# Changing a nanobody against nucleoside 2-deoxyribosyltransferase

The target is nucleoside 2-deoxyribosyltransferase from the Parcubacteria group.

Target sequence: MTYDYFVASRFRNKDFILPFVKQLREKGKTVYCFLETEPSQQYVGGLDADAEESMKQFEAITDYRNDPRVREIFETDMTALHASDTLVLLLPAGRSSHVEAGVAYGLDKKLVLVGEQKETESLYLIFNEVYNTADEFFNSI

Starting nanobody, numbered sequentially along the chain: QVQLQESGGGLVQPGGSLRLSCAASGTGVTFYLLGWYRQAPGKERELVASIYISGWTKYAESVEGRFTISRDNVKNTLYLQMNSLKPEDTAMYYCRDVVRDSWGQGTQVTVSS

Backbone model:
Amino acid sequence: MTYDYFVASRFRNKDFILPFVKQLREKGKTVYCFLETEPSQQYVGGLDADAEESMKQFEAITDYRNDPRVREIFETDMTALHASDTLVLLLPAGRSSHVEAGVAYGLDKKLVLVGEQKETESLYLIFNEVYNTADEFFNSI
Amino acid sequence: QVQLQESGGGLVQPGGSLRLSCAASGTGVTFYLLGWYRQAPGKERELVASIYISGWTKYAESVEGRFTISRDNVKNTLYLQMNSLKPEDTAMYYCRDVVRDSWGQGTQVTVSS
């Protein structure tokens, strides 16, 4: 089976991401979550890591283009994105997740935005559906 | 439905070579991440090599330089070329569709004098 949803956000948002993923699965959906993958657990500290400290250590990798740890995270995320029907971007989100949304748009995937948008961004027109809260999203599905 | 069928296992002397094949099929199915795994008696199943949709490959340290994973996207066939085989490579080898978590039946590789 492939993924119904690819959940995109930032590592520092994990306390919002994890309940969101759990609720999707309780509704019978298959979900890819970058926080749960073997590369994330192996190289970034996994679900139990201090999110801010883990991301600072990851962001300090200088020769990232030749680092096999970084390559594996990238390949794992991109492979799962290809294997997913819908990308959900959970705000607040960072640079990587916005790049993933752009790739999903280029792959003709369905895109959903969840969270409060405080500033206008023209590229957010890539999202087919927009919800201010997780509850509004879950009521729609 | 995904179907995986391994072949090419057998008995080989140390230093020998084998080529494993895995026919991967399914109606309208794209295979995104395929891998070879192995399980020796009394041990847990372990990753041997993976090949991602991009063509990027990953190997277990114990086989790097000796084994080569490849795929034929037209035939949907996954290969493992195993060179310089050692007794510790003896195991049941499994093909896996990693995204779908589907496994083949396995093919036995035995490296013995």

All structures and binding outcomes here are computed, not measured.

## 1. S54Y

The binder's Ser54, in CDR2, hydrogen-bonds to the target's Glu75. Would the S54Y design be expected to bind less well than the starting nanobody?

Yes, much weaker binding is predicted. The model cannot place this design reliably, so its contacts are unknown. Tyrosine keeps a hydroxyl, but probably holds it too far from the backbone to replace serine's bond.

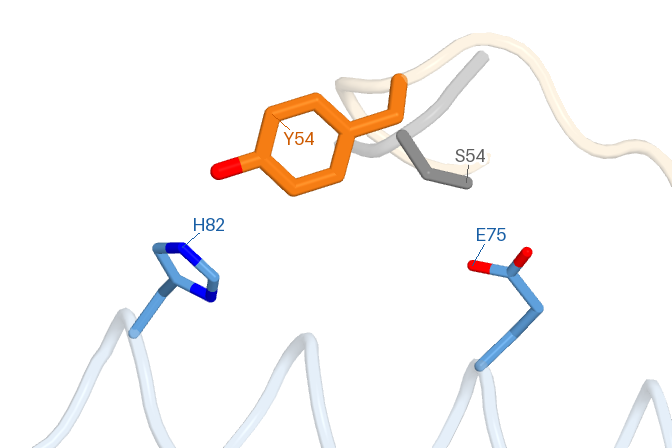
S54Y near target Glu75 and His82, with the old side chain gray, the new one orange and target residues blue. Dashes in these pictures mark polar contacts in a single prediction; the text goes by what most predictions agree on, which may be fewer bonds.

## 2. W56Y

The binder's Trp56, also in CDR2, lies against Arg71, Glu72 and Glu75 on a target helix. What is the predicted effect of W56Y on binding?

Negative. No dependable complex emerges. Tyrosine's smaller ring may cover less of these long target side chains than tryptophan's double ring does.

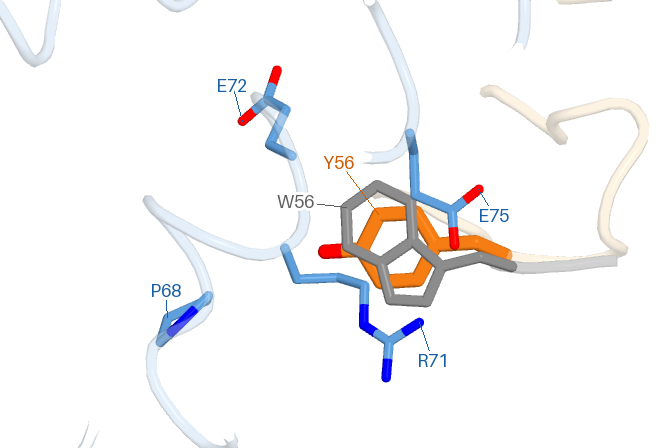
W56Y beside target Pro68, Arg71, Glu72 and Glu75.

## 3. Y32E

In CDR1, the binder's Tyr32 rests on target His82 and Ala83. Does Y32E favor binding or disfavor it?

It strongly disfavors it in the prediction, and the binder's position becomes uncertain. A flexible, charged glutamate is plausibly a poor substitute for a ring against histidine and alanine's methyl group.

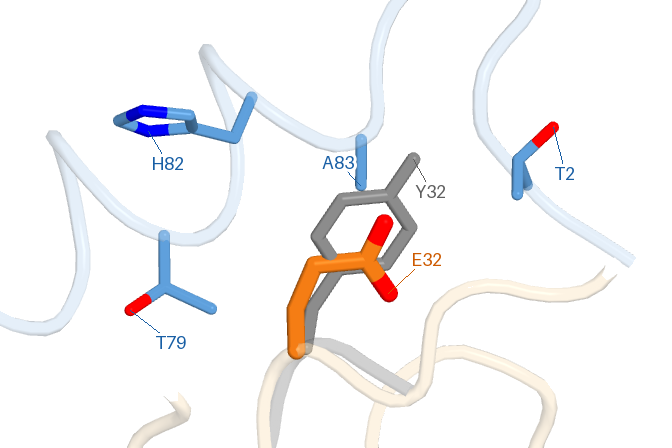
Y32E laid onto the earlier design's pose, with target Thr2, Thr79, His82 and Ala83.

## 4. L33M

The binder's Leu33, in CDR1, only grazes target Thr79. Is binding lost with L33M?

No, a gain is predicted, and this design becomes the current lead. Met33 also just brushes Thr79, so the contacts do not explain the improvement. Its unbranched, flexible side chain may settle more easily beside the interface.

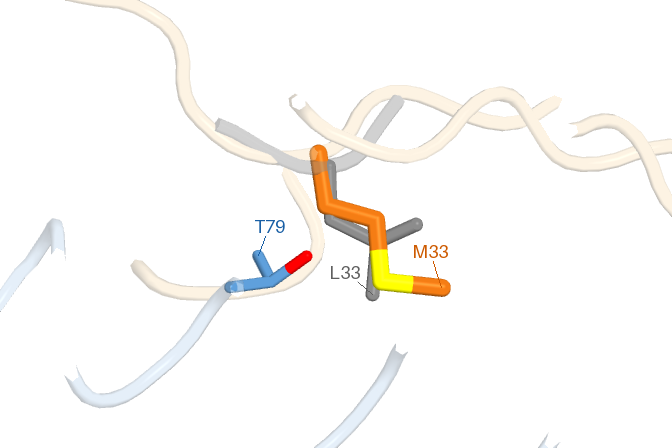
L33M next to target Thr79.

## 5. S54G

The current lead, carrying L33M, has a hydrogen bond from Ser54 to target Glu75. What is the likely effect of S54G?

A large loss in binding is predicted, with no trustworthy placement on the target. Glycine adds no bulk, so crowding cannot be the cause. The missing hydroxyl, perhaps along with a looser loop, is a more plausible one.

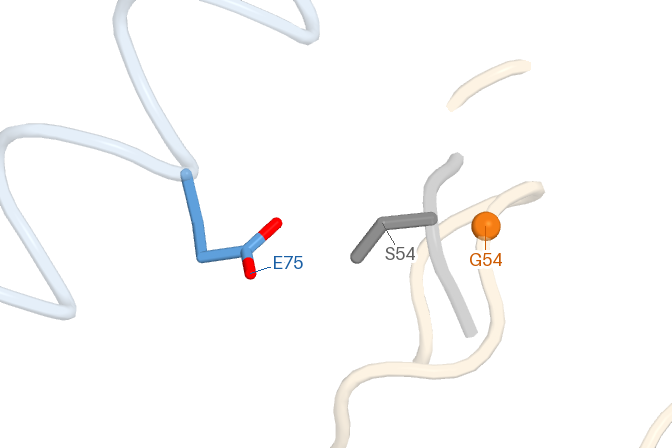
S54G overlaid on the earlier design's pose, with target Glu75.

## 6. S54H

S54H replaces the binder serine that bonds to target Glu75 with a polar ring. Is this design predicted to bind less well than the current lead?

Yes, far weaker binding is expected, and the model settles on no clear arrangement. Histidine can donate a hydrogen bond, but presumably not from the spot that serine's hydroxyl occupies.

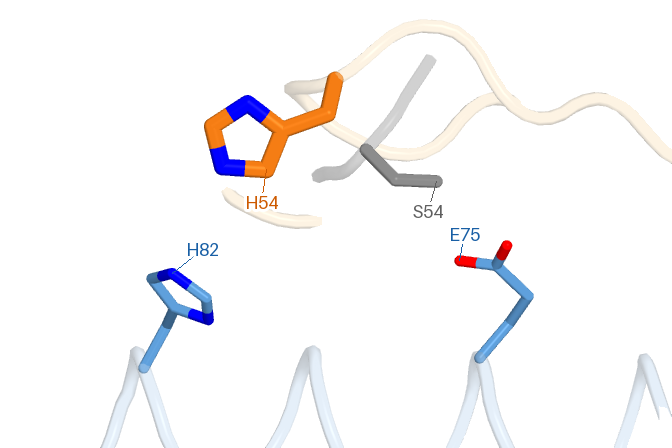
S54H laid onto the earlier design's pose, near target Glu75 and His82.

## 7. Y52N

The binder's Tyr52, in CDR2, leans against target Glu75. What is the computed effect of Y52N on binding?

Negative, and strongly so. The modelled complex is too uncertain to show new contacts. Short, polar asparagine probably cannot supply the broad surface that the ring presents to the helix.

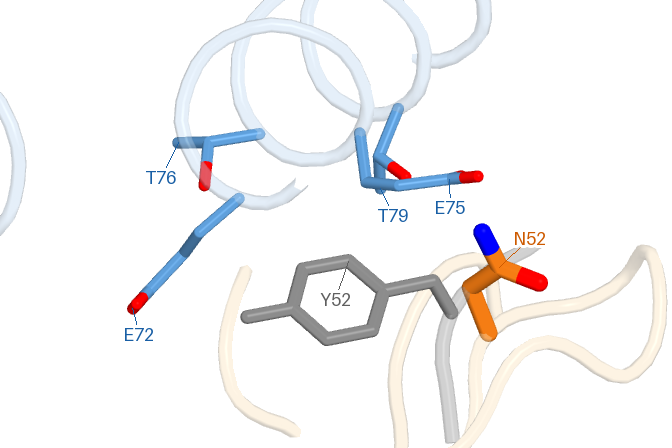
Y52N overlaid on the earlier design's pose, with target Glu72, Glu75, Thr76 and Thr79.

## 8. Y52E

Y52E swaps the same binder ring, which touches target Glu75, for a glutamate. Does this favor binding or disfavor it?

It is predicted to disfavor it heavily, leaving no reliable docking. Losing the ring may be enough to explain this, and a negative charge near target Glu72 and Glu75 could add repulsion.

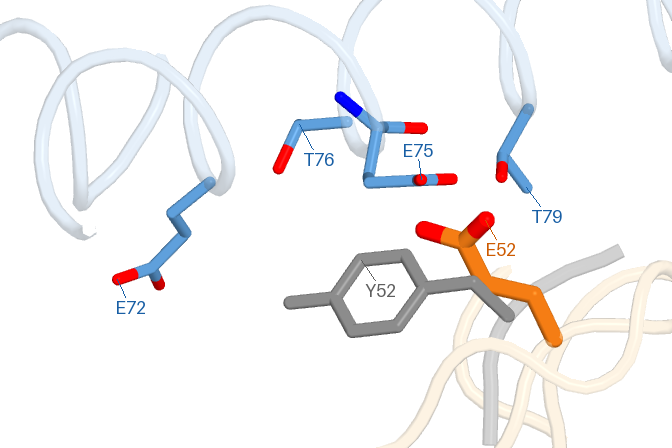
Y52E laid onto the earlier design's pose, with target Glu72, Glu75, Thr76 and Thr79.

## 9. S54N

S54N puts an amide in place of the binder hydroxyl that bonds to target Glu75. Is binding lost?

Yes, predicted binding declines sharply, and the binder's placement is unresolved. Even this modest polar side chain does not substitute, which suggests that the site depends on serine's particular reach and geometry.

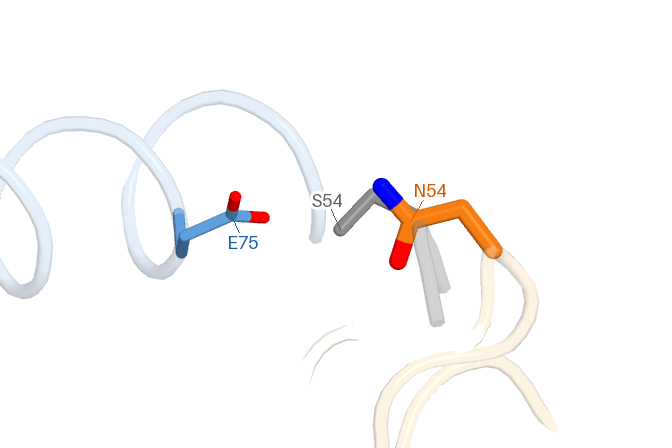
S54N overlaid on the earlier design's pose, beside target Glu75.

## 10. I53F

The binder's Ile53, in CDR2, sits against target Thr79 and His82. What is the likely effect of I53F?

A gain in binding is predicted, so the current lead now carries L33M and I53F. Phe53 keeps both contacts and adds a backbone hydrogen bond to Thr79. The ring may fit better against His82 and ease the loop into position for that bond.

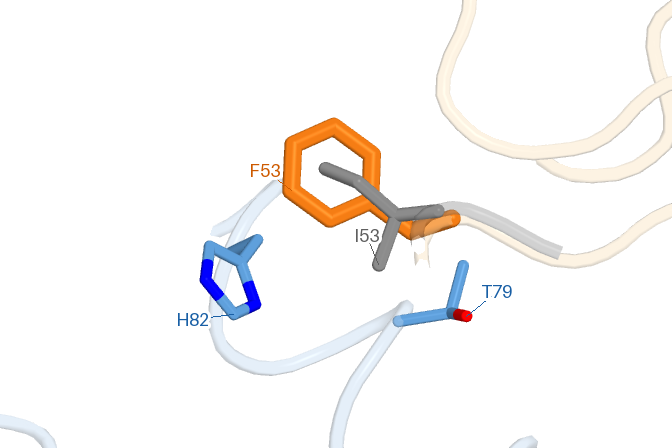
I53F with target Thr79 and His82.

## 11. Y32V

Y32V puts a small, branched hydrophobic residue where the binder's Tyr32 meets target His82 and Ala83. Would weaker binding be expected than with the current lead?

Yes, a large drop is predicted. Val32 touches target Thr79 and Ala83 but not His82, while the binder's Met33 now presses on Thr79. These added contacts apparently cannot make up for the ring.

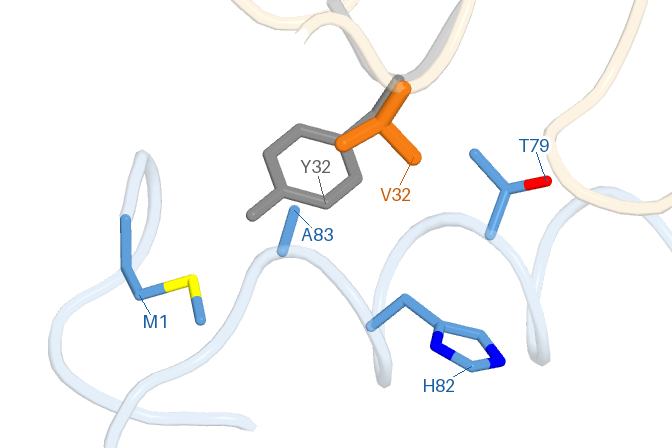
Y32V among target Met1, Thr79, His82 and Ala83.

## 12. Y32M

Y32M replaces the binder ring on target His82 and Ala83 with a long, flexible hydrophobic chain. What is its modelled effect on binding?

Negative, by a wide margin. Met32 reaches His82 but loses Ala83. Hydrophobicity alone seems insufficient, since valine and methionine each keep only one of tyrosine's partners.

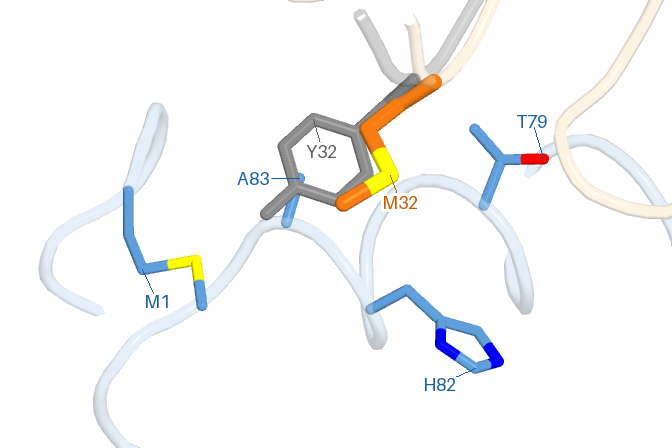
Y32M among target Met1, Thr79, His82 and Ala83.

## 13. Y32F

Y32F removes the hydroxyl from the binder's Tyr32, which contacts target His82 and Ala83. Does this favor binding or disfavor it?

Neither, the prediction suggests, and the current lead keeps tyrosine. Phe32 touches both target residues, implying that the flat ring spanning them matters and the hydroxyl adds little.

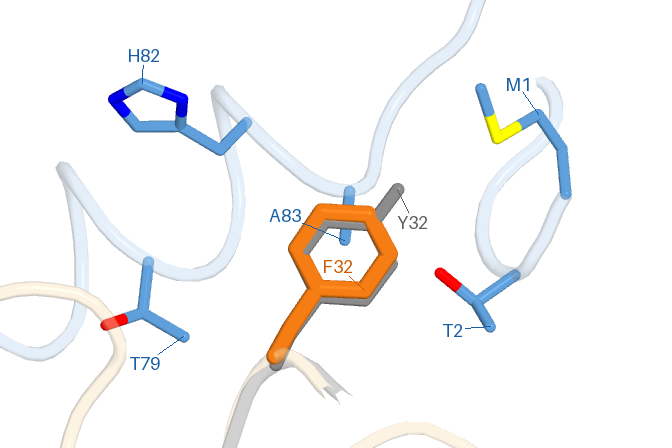
Y32F with target Met1, Thr2, Thr79, His82 and Ala83.

## 14. V99L

In the current lead, Val99 of CDR3 contacts Thr2 and Tyr3 in the target's N-terminal loop. Is binding lost with V99L?

No, it is predicted to improve, and V99L joins the current lead. Leu99 touches Thr2 but not Tyr3, and the binder's Arg100 loses its contact with Thr2. Leucine's longer shape may suit this spot, but the contacts do not account for the gain.

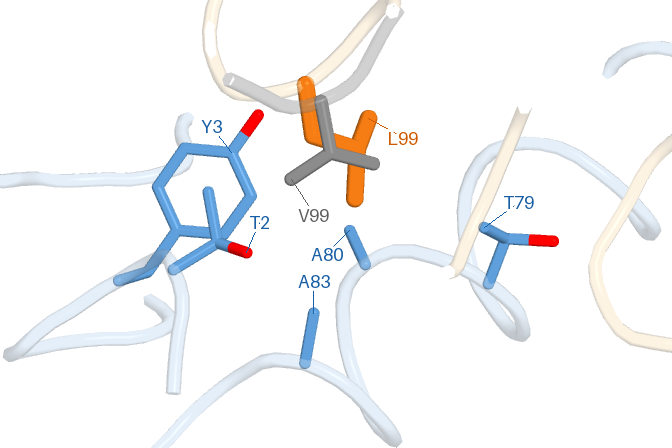
V99L with target Thr2, Tyr3, Thr79, Ala80 and Ala83.

## 15. Y52K

The binder's Tyr52 now lies against both Glu75 and Thr76 of the target. What is the likely effect of Y52K?

A steep loss in binding is expected, and the model finds no convincing complex. A positive charge might seem suited to the nearby target glutamates, but lysine fares poorly just as glutamate and asparagine do, pointing to the missing ring as the shared cause.

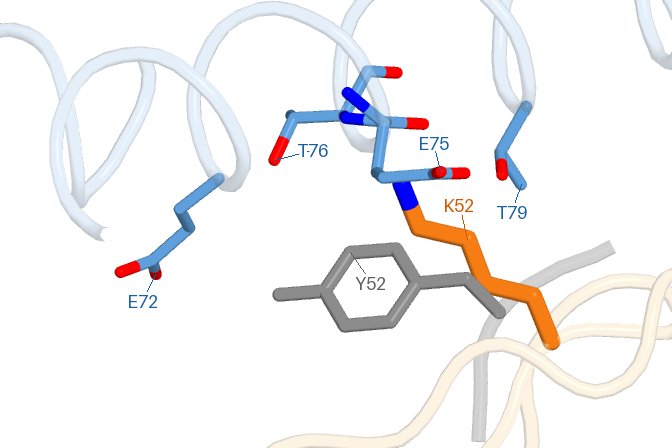
Y52K laid onto the earlier design's pose, with target Glu72, Glu75, Thr76 and Thr79.

## 16. Y52F

Y52F takes the hydroxyl off the binder ring that meets target Glu75 and Thr76. Would this design be expected to bind less well than the current lead?

No, comparable binding is predicted, and Tyr52 stays. Phe52 preserves both contacts, so here too the aromatic surface appears to do the work.

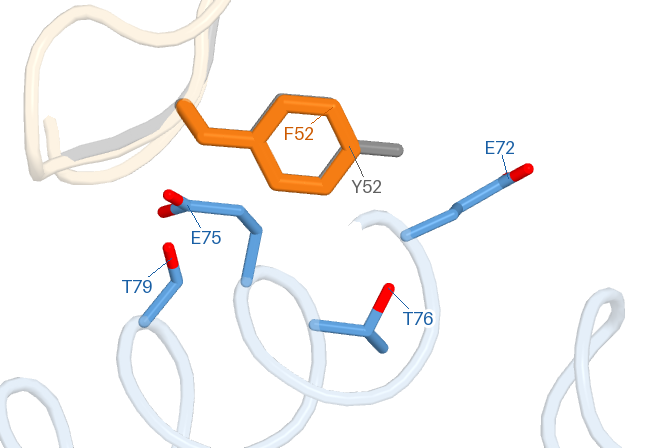
Y52F with target Glu72, Glu75, Thr76 and Thr79.

## What does this target want from a binder?

The best design carries L33M, I53F and V99L. It is predicted to bind far better than the starting nanobody, and its interface is modelled with confidence.

Final sequence: QVQLQESGGGLVQPGGSLRLSCAASGTGVTFYMLGWYRQAPGKERELVASIYFSGWTKYAESVEGRFTISRDNVKNTLYLQMNSLKPEDTAMYYCRDVLRDSWGQGTQVTVSS

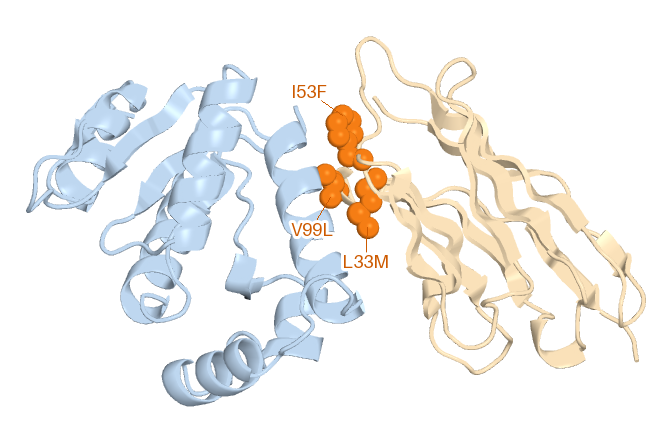
The final complex, with the target pale blue, the binder pale orange and the side chains from L33M, I53F and V99L as orange spheres.

The predictions favor aromatic side chains along the target's helical surface from Arg71 to Ala83. Tyrosine or phenylalanine suits binder position 32, against target His82 and Ala83, and position 52, against Glu75 and Thr76. Phenylalanine is preferred to isoleucine at binder position 53, beside target Thr79 and His82, and tryptophan to tyrosine at 56, across Arg71, Glu72 and Glu75.

Among these rings, the binder's Ser54 hydrogen-bonds to target Glu75. The binder's Lys58 forms a salt bridge with target Glu72, though no change tests its importance. Methionine at binder position 33 and leucine at 99 are also favored, for reasons the contacts leave open.

The predictions argue against shrinking the binder's Trp56 to tyrosine, and more strongly against replacing Ser54 with either glycine or a larger residue, or giving up the rings at 32 and 52, even for a hydrophobic chain at 32 or a seemingly complementary charge at 52.